Interviewer: Which surface does this minibinder cover?

Designer: A patch of strands and loops on a VCBS repeat-containing protein from Rhodanobacteraceae. Every structure and binding effect we discuss is computed, not measured.

Interviewer: The target is: MHPGSSLLLAILAMGSPHPASSDPCAAMVPAALKDALAQRYPDARLPTHRDVGRDEESGDHRKACLSIASADFDGDGRADLVLLLPGIAGDRSRLVVALNKASGYEVAELSAWSGSIASLYVDVAPPGTYVHTEAYAFKPEPGGVERFTSKRVGFYFGAVESAAAVYVLSQGQWLHVHVMD

The starting binder is: MTLREILLNPDSPEYDAAAERLKRAMRAGGEGNPDFRAIMRATGLSEDELIDILLEYDDVVYVKR

In silico complex, binder last:
Amino acid sequence: MHPGSSLLLAILAMGSPHPASSDPCAAMVPAALKDALAQRYPDARLPTHRDVGRDEESGDHRKACLSIASADFDGDGRADLVLLLPGIAGDRSRLVVALNKASGYEVAELSAWSGSIASLYVDVAPPGTYVHTEAYAFKPEPGGVERFTSKRVGFYFGAVESAAAVYVLSQGQWLHVHVMD
Amino acid sequence: MTLREILLNPDSPEYDAAAERLKRAMRAGGEGNPDFRAIMRATGLSEDELIDILLEYDDVVYVKR
Repeated sequence: MHPGSSLLLAILAMGSPHPASSDPCAAMVPAALKDALAQRYPDARLPTHRDVGRDEESGDHRKACLSIASADFDGDGRADLVLLLPGIAGDRSRLVVALNKASGYEVAELSAWSGSIASLYVDVAPPGTYVHTEAYAFKPEPGGVERFTSKRVGFYFGAVESAAAVYVLSQGQWLHVHVMD
Repeated sequence: MTLREILLNPDSPEYDAAAERLKRAMRAGGEGNPDFRAIMRATGLSEDELIDILLEYDDVVYVKR
């Protein structure tokens, strides 16, 4: 007479499902990229959905994580990431792109500022024509242009209910246009 | 047929030679961004027509002003 110890073990193994992640931002970041970002930016941490100062009225069901976007930004058929990367001390935040190459992630910092990411977002920008806002005059800056037309997917980087820029990778250089949505 | 007419008609027998002239004009504009005014004068293309053709060679085209 053998009451099933093996059956009990099988039941216990299924009694506690492994959550992939309870945070939609954490679910988007592969372990290899987490390690690369921690090594490159030891003063930074990954964003969480709670880092954005949103409430239930801002719940756009199309995007649960406002701090990370994924698309094929360099046209190589691999999904890449753009991230808002807050500082552990809350003193420095970064806009970071991680290109998913066959040899690993190629990480670049596109911008950095003092302060939080609480009012900021990134999102996928479809192929199209993007033109500098009429709200203020164009001022030359590195990578800034007045207009581009792209067959390549890019990304928005902006402040909620405020100004935004659209970024696209062109021949190894990140171009951007300050738009008014 | 003018150069513009050839470049707007890819079935033209002269198209490949005209496209090579366009590629050379793009390179003569320097690294990164063609000189749109020089290319438009050489080809007779409008800005929109030139952008549409350039998108066959690059995924992103931007206008230098």

How do they meet?

Designer: The binder's short strand pairs with the target's backbone at Thr149, helped by its fourth helix and the connecting loop. Residues we number up to 65 are the binder's; higher ones are the target's. Each round mutates the incumbent, the best design so far.

Interviewer: With valine 61 to phenylalanine and valine 63 to tryptophan, is binding tighter or looser?

Designer: Looser, by prediction. Val61 makes the backbone hydrogen bond with Thr149, and Val63 grazes Arg147. The variant has no reliable placement, perhaps because the rings crowd the strand.

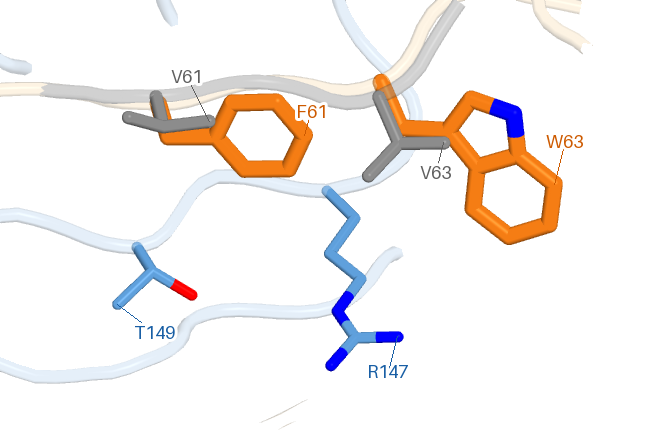
Valine 61 to phenylalanine and valine 63 to tryptophan, with old side chains gray, new ones orange, and target Arg147 and Thr149 blue. These views use one predicted model apiece and draw its polar contacts as dashes; a bond that most other predictions lack is treated as absent in the text.

Interviewer: Do aspartate 59 to isoleucine and valine 61 to threonine compromise recognition?

Designer: Yes, predicted recognition suffers badly, and docking is uncertain. Isoleucine cannot keep the loop's salt bridge from Asp59 to Arg152, though the polar threonine may also matter.

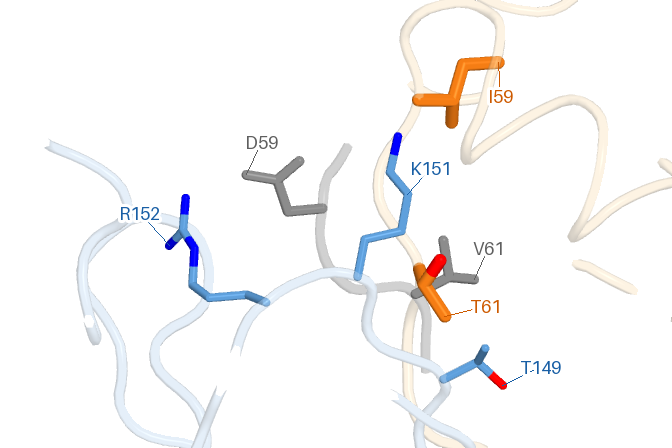
Aspartate 59 to isoleucine and valine 61 to threonine, overlaid on the earlier pose by target Thr149, Lys151 and Arg152.

Interviewer: Do glycine 32 to aspartate and aspartate 59 to leucine push affinity up or down?

Designer: Far down in the prediction, with no convincing complex. Gly32 has no steady target contact, so I suspect the charge lost beside Arg152 again.

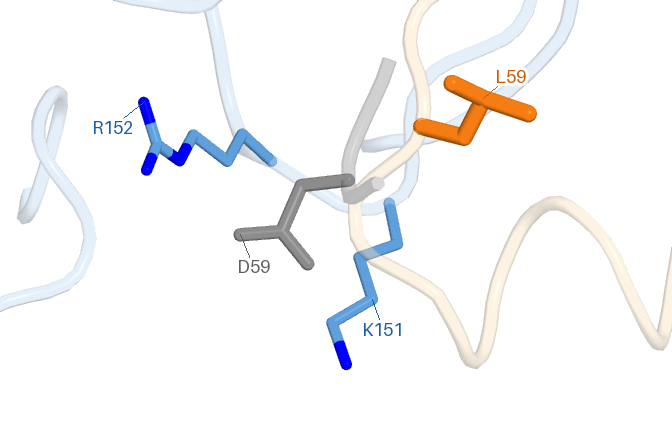
Aspartate 59 to leucine, near target Lys151 and Arg152.

Interviewer: Do isoleucine 51 to threonine and tyrosine 62 to alanine enhance binding?

Designer: Yes, modelled binding improves, making this the incumbent. Helix residue 51 still rests against Thr149. Ala62 keeps Val145 but gives up tyrosine's contacts with Phe148 and Leu175. Meanwhile Glu47 packs against Arg147, and Asp48 forms a salt bridge with it. Less bulk may let the binder settle differently, but neither mutation is isolated.

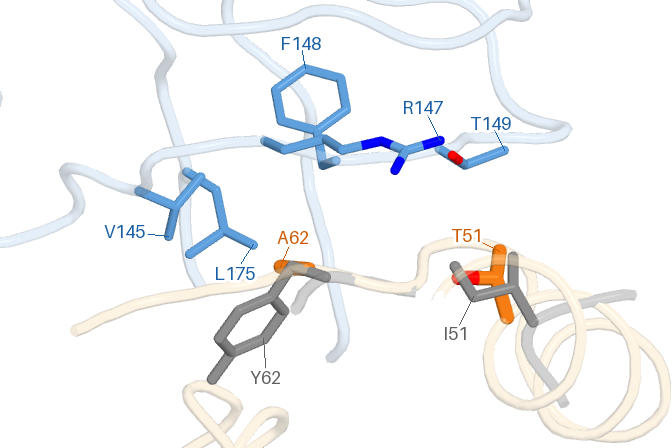
Isoleucine 51 to threonine and tyrosine 62 to alanine, near target Val145, Phe148, Thr149 and Leu175.

Interviewer: What does glycine 32 to threonine do to affinity?

Designer: It raises predicted affinity greatly and is carried forward. Neither loop residue steadily touches the target. Asp58 gains packing against Gln171 and Lys64 against Val145, while the newly gained Arg147 contacts and Thr51's packing disappear. Threonine might stiffen the loop; the contacts alone don't explain it.

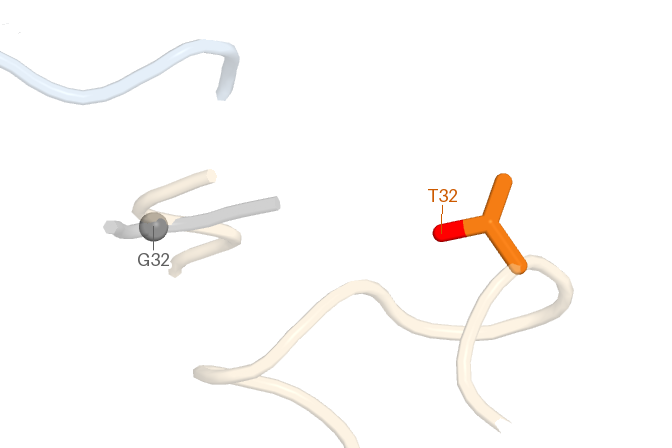
Glycine 32 to threonine, with the old binder overlaid on the new pose.

Interviewer: With valine 60 to histidine and lysine 64 to phenylalanine, is binding tighter or looser?

Designer: Much looser, as computed, with no dependable pose. Val60 nestles among Phe148, Val168 and Ser170, where a larger, polar histidine probably fits poorly. Replacing Lys64 beside Val145 could hurt too.

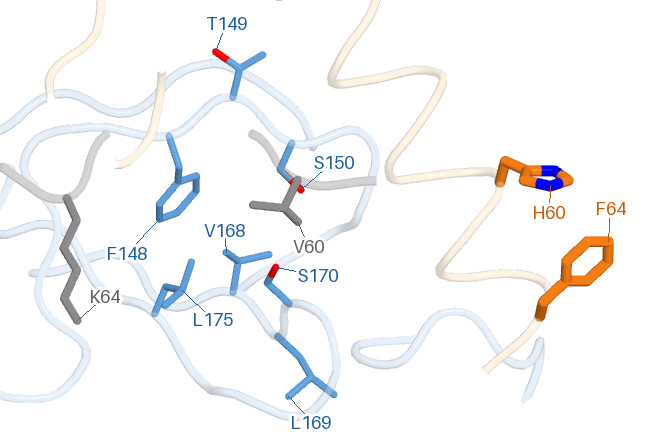
Valine 60 to histidine and lysine 64 to phenylalanine, overlaid on the earlier pose by target Phe148, Val168 and Ser170.

Interviewer: Do glutamate 47 to glutamine and glutamate 56 to methionine compromise recognition?

Designer: Yes, severely, in the prediction. Glu47 has a salt bridge to Arg147, which neutral glutamine only brushes. Along the same helix, Met56 loses glutamate's faint contact with Lys151. Acids seem to suit these basic neighbours.

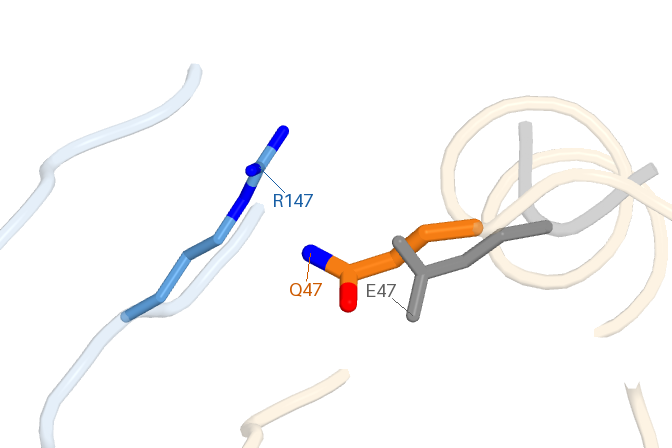
Glutamate 47 to glutamine, near target Arg147.

Interviewer: Does alanine 62 to isoleucine push affinity up or down?

Designer: Sharply down, as modelled. Isoleucine reaches Leu175 as well as Val145, but Val63 loses its backbone hydrogen bond with Glu146, and Lys64 its packing. The branched side chain may pry the strand's end away.

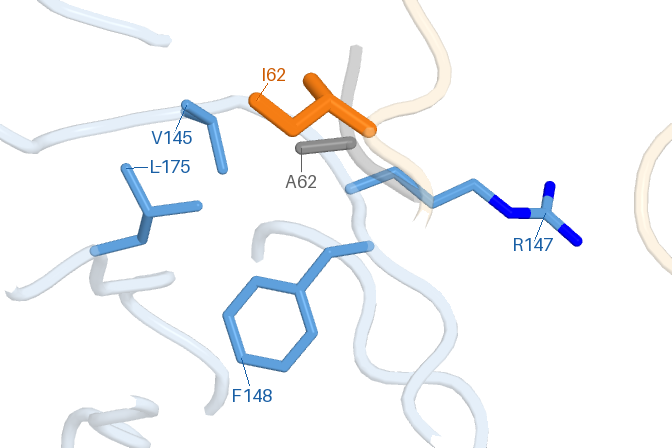
Alanine 62 to isoleucine, near target Val145, Phe148 and Leu175.

Interviewer: Do aspartate 58 to glycine and valine 60 to isoleucine enhance binding?

Designer: No, they greatly reduce predicted binding. Glycine removes the loop's hydrogen bond and packing with Gln171, while the longer Ile60 trades Phe148 for Ser150. Either could be responsible.

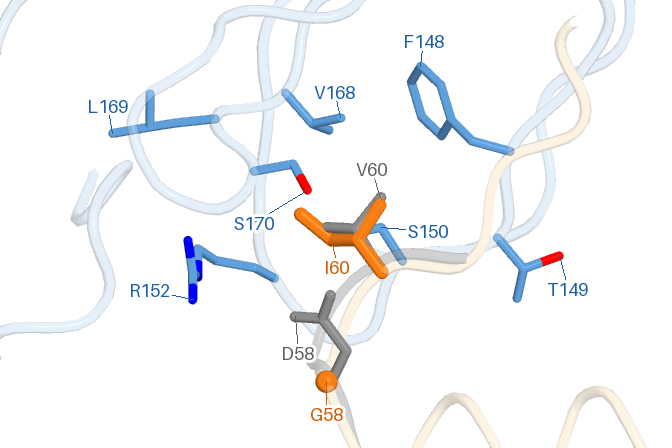
Aspartate 58 to glycine and valine 60 to isoleucine, near target Phe148, Ser150, Val168 and Ser170.

Interviewer: What do aspartate 59 to tyrosine and arginine 65 to tryptophan do to affinity?

Designer: They lower expected affinity steeply. Tyr59 keeps the backbone bond with Lys151 but swaps the Arg152 salt bridge for packing. Terminal Trp65 engages Glu146, which arginine only skims, and Val60 loses Phe148. The added aromatic contact apparently cannot compensate.

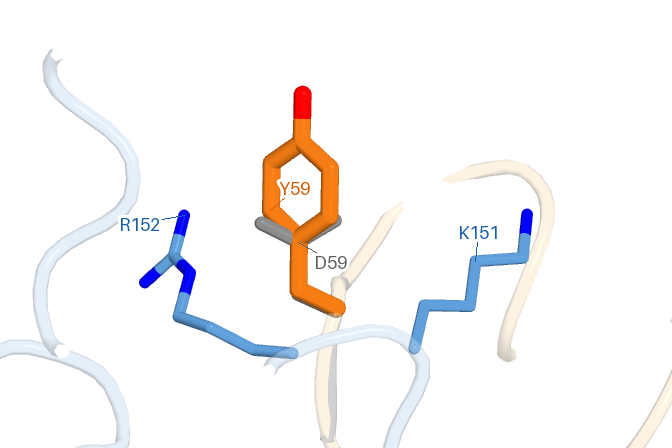
Aspartate 59 to tyrosine, near target Lys151 and Arg152.

Interviewer: With lysine 64 to tyrosine, is binding tighter or looser?

Designer: Far looser, by prediction. Lys64 lies against Val145 just beyond the binder's strand, and the variant cannot be placed reliably. As the phenylalanine round hints, a ring may suit this spot less than a flexible, charged chain.

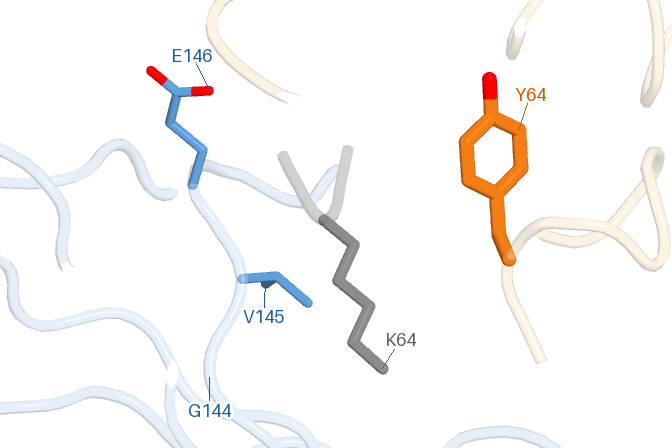
Lysine 64 to tyrosine, overlaid on the earlier pose by target Gly144, Val145 and Glu146.

Interviewer: Do valine 61 to glutamine and valine 63 to arginine compromise recognition?

Designer: Yes, computed recognition falls heavily, leaving no trustworthy pose. These valines pair backbones with Thr149, Glu146 and Arg147. Valine favors strand geometry, and Arg63 might also repel Arg147.

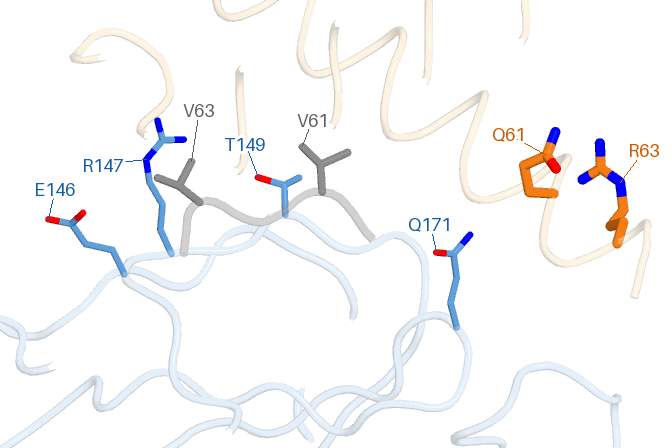
Valine 61 to glutamine and valine 63 to arginine, overlaid on the earlier pose by target Glu146, Arg147 and Thr149.

Interviewer: Do alanine 19 to arginine and alanine 25 to valine push affinity up or down?

Designer: Down, as predicted. Both sit in the second helix, without steady target contact before or after. Asp58 loses packing while Thr51 and Asp59 gain some, which leaves the cause unclear.

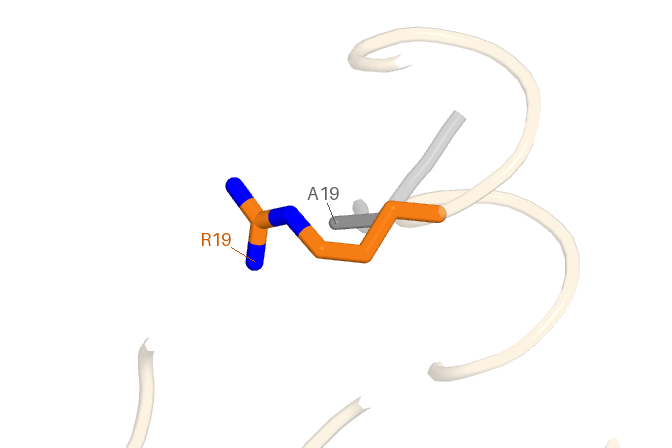
Alanine 19 to arginine, with no target residue nearby.

Interviewer: Does threonine 51 to tyrosine enhance binding?

Designer: No, modelled binding drops sharply. Threonine hardly reaches Thr149, whereas tyrosine packs and hydrogen bonds there. But Glu47's salt bridge goes, as does the packing of Leu55 against Lys151 and Val60 against Phe148. The ring probably displaces the helix.

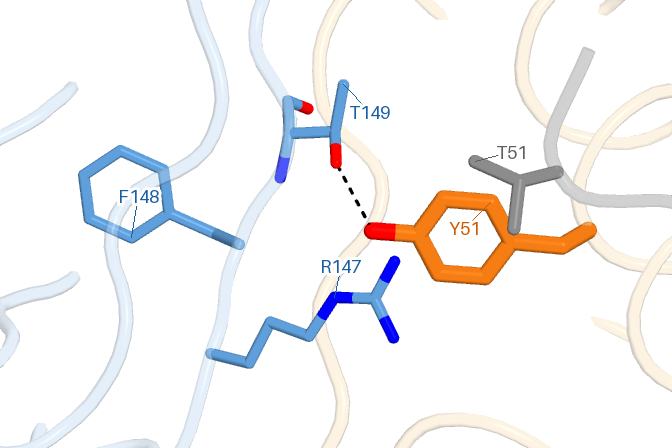
Threonine 51 to tyrosine, near target Arg147, Phe148 and Thr149.

Interviewer: What do alanine 62 to valine and arginine 65 to tyrosine do to affinity?

Designer: They lower predicted affinity greatly. Val62 still touches Val145, and Tyr65 loses arginine's glancing contacts with Phe138 and Glu146. As in the Ile62 round, Val63's bond to Glu146 and Lys64's packing vanish, suggesting crowding at 62.

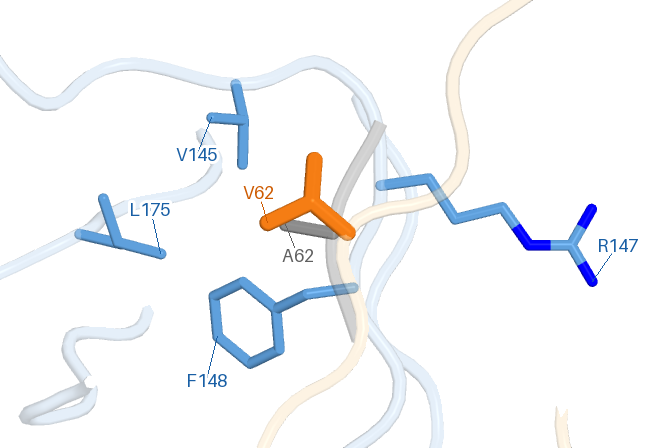
Alanine 62 to valine, near target Val145, Phe148 and Leu175.

Interviewer: With aspartate 16 to glutamate and arginine 24 to glutamate, is binding tighter or looser?

Designer: Tighter, as computed, so this becomes the incumbent. Neither second-helix position steadily touches the target, before or after, so contacts offer no explanation. A more negative binder might suit the basic patch.

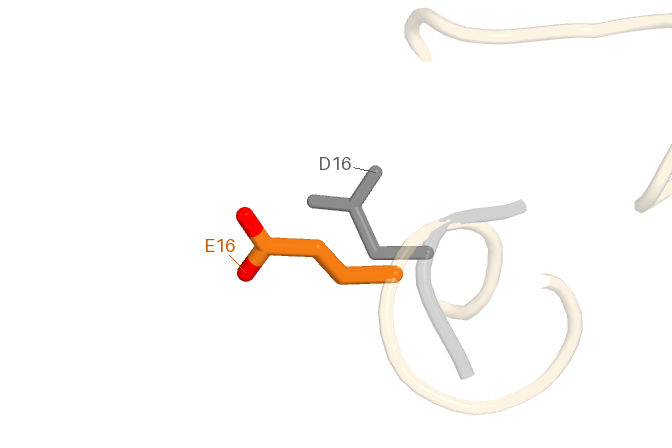
Aspartate 16 to glutamate, with no target residue nearby.

Interviewer: Do lysine 23 to leucine and aspartate 59 to glutamate compromise recognition?

Designer: Yes, predicted recognition is far poorer. Leucine loses Lys23's hydrogen bond from the second helix to Gln171. Glu59 keeps the backbone bond with Lys151 but loses the Arg152 salt bridge, so length may matter alongside charge.

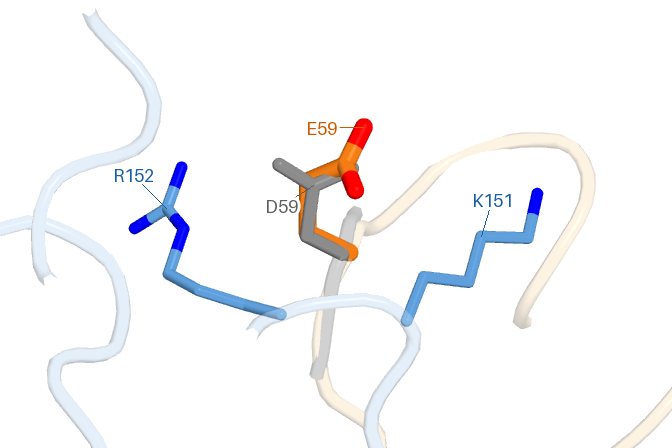
Aspartate 59 to glutamate, near target Lys151 and Arg152.

Interviewer: Which design is best overall?

Designer: The one combining isoleucine 51 to threonine, tyrosine 62 to alanine, glycine 32 to threonine, aspartate 16 to glutamate and arginine 24 to glutamate. Its interface is confidently modelled, and its predicted binding far exceeds the start's.

Its sequence is: MTLREILLNPDSPEYEAAAERLKEAMRAGGETNPDFRAIMRATGLSEDELTDILLEYDDVVAVKR

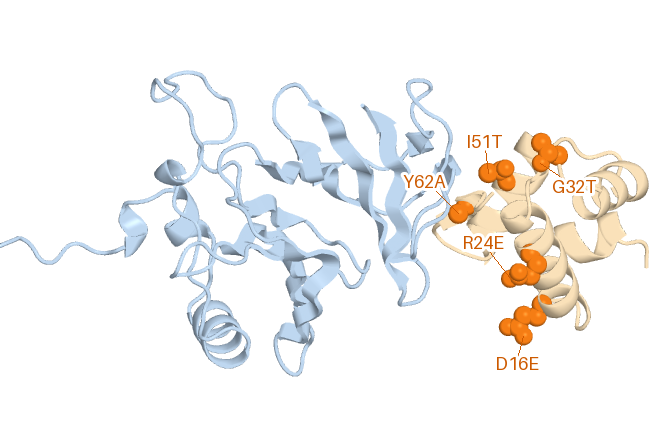
The final complex, with the target pale blue, the binder pale orange and mutated side chains as orange spheres.

Interviewer: What does this target want from a binder?

Designer: The predictions favor a strand of compact residues: valines at 61 and 63 for backbone pairing, Val60 against Phe148 and Val168, and a small Ala62, with Lys64 following against Val145. They favor acids facing arginines, Glu47 at Arg147 and Asp59 at Arg152, plus Asp58 and Lys23 hydrogen bonding to Gln171. Leu55 supplies nonpolar packing, and Thr32 helps from outside the interface.

They disfavor extra bulk at 62, aromatics at 51 or 64 and, judging from paired mutations, replacing Asp59 or the strand's valines. An added contact tends not to pay when it costs backbone pairing or a salt bridge.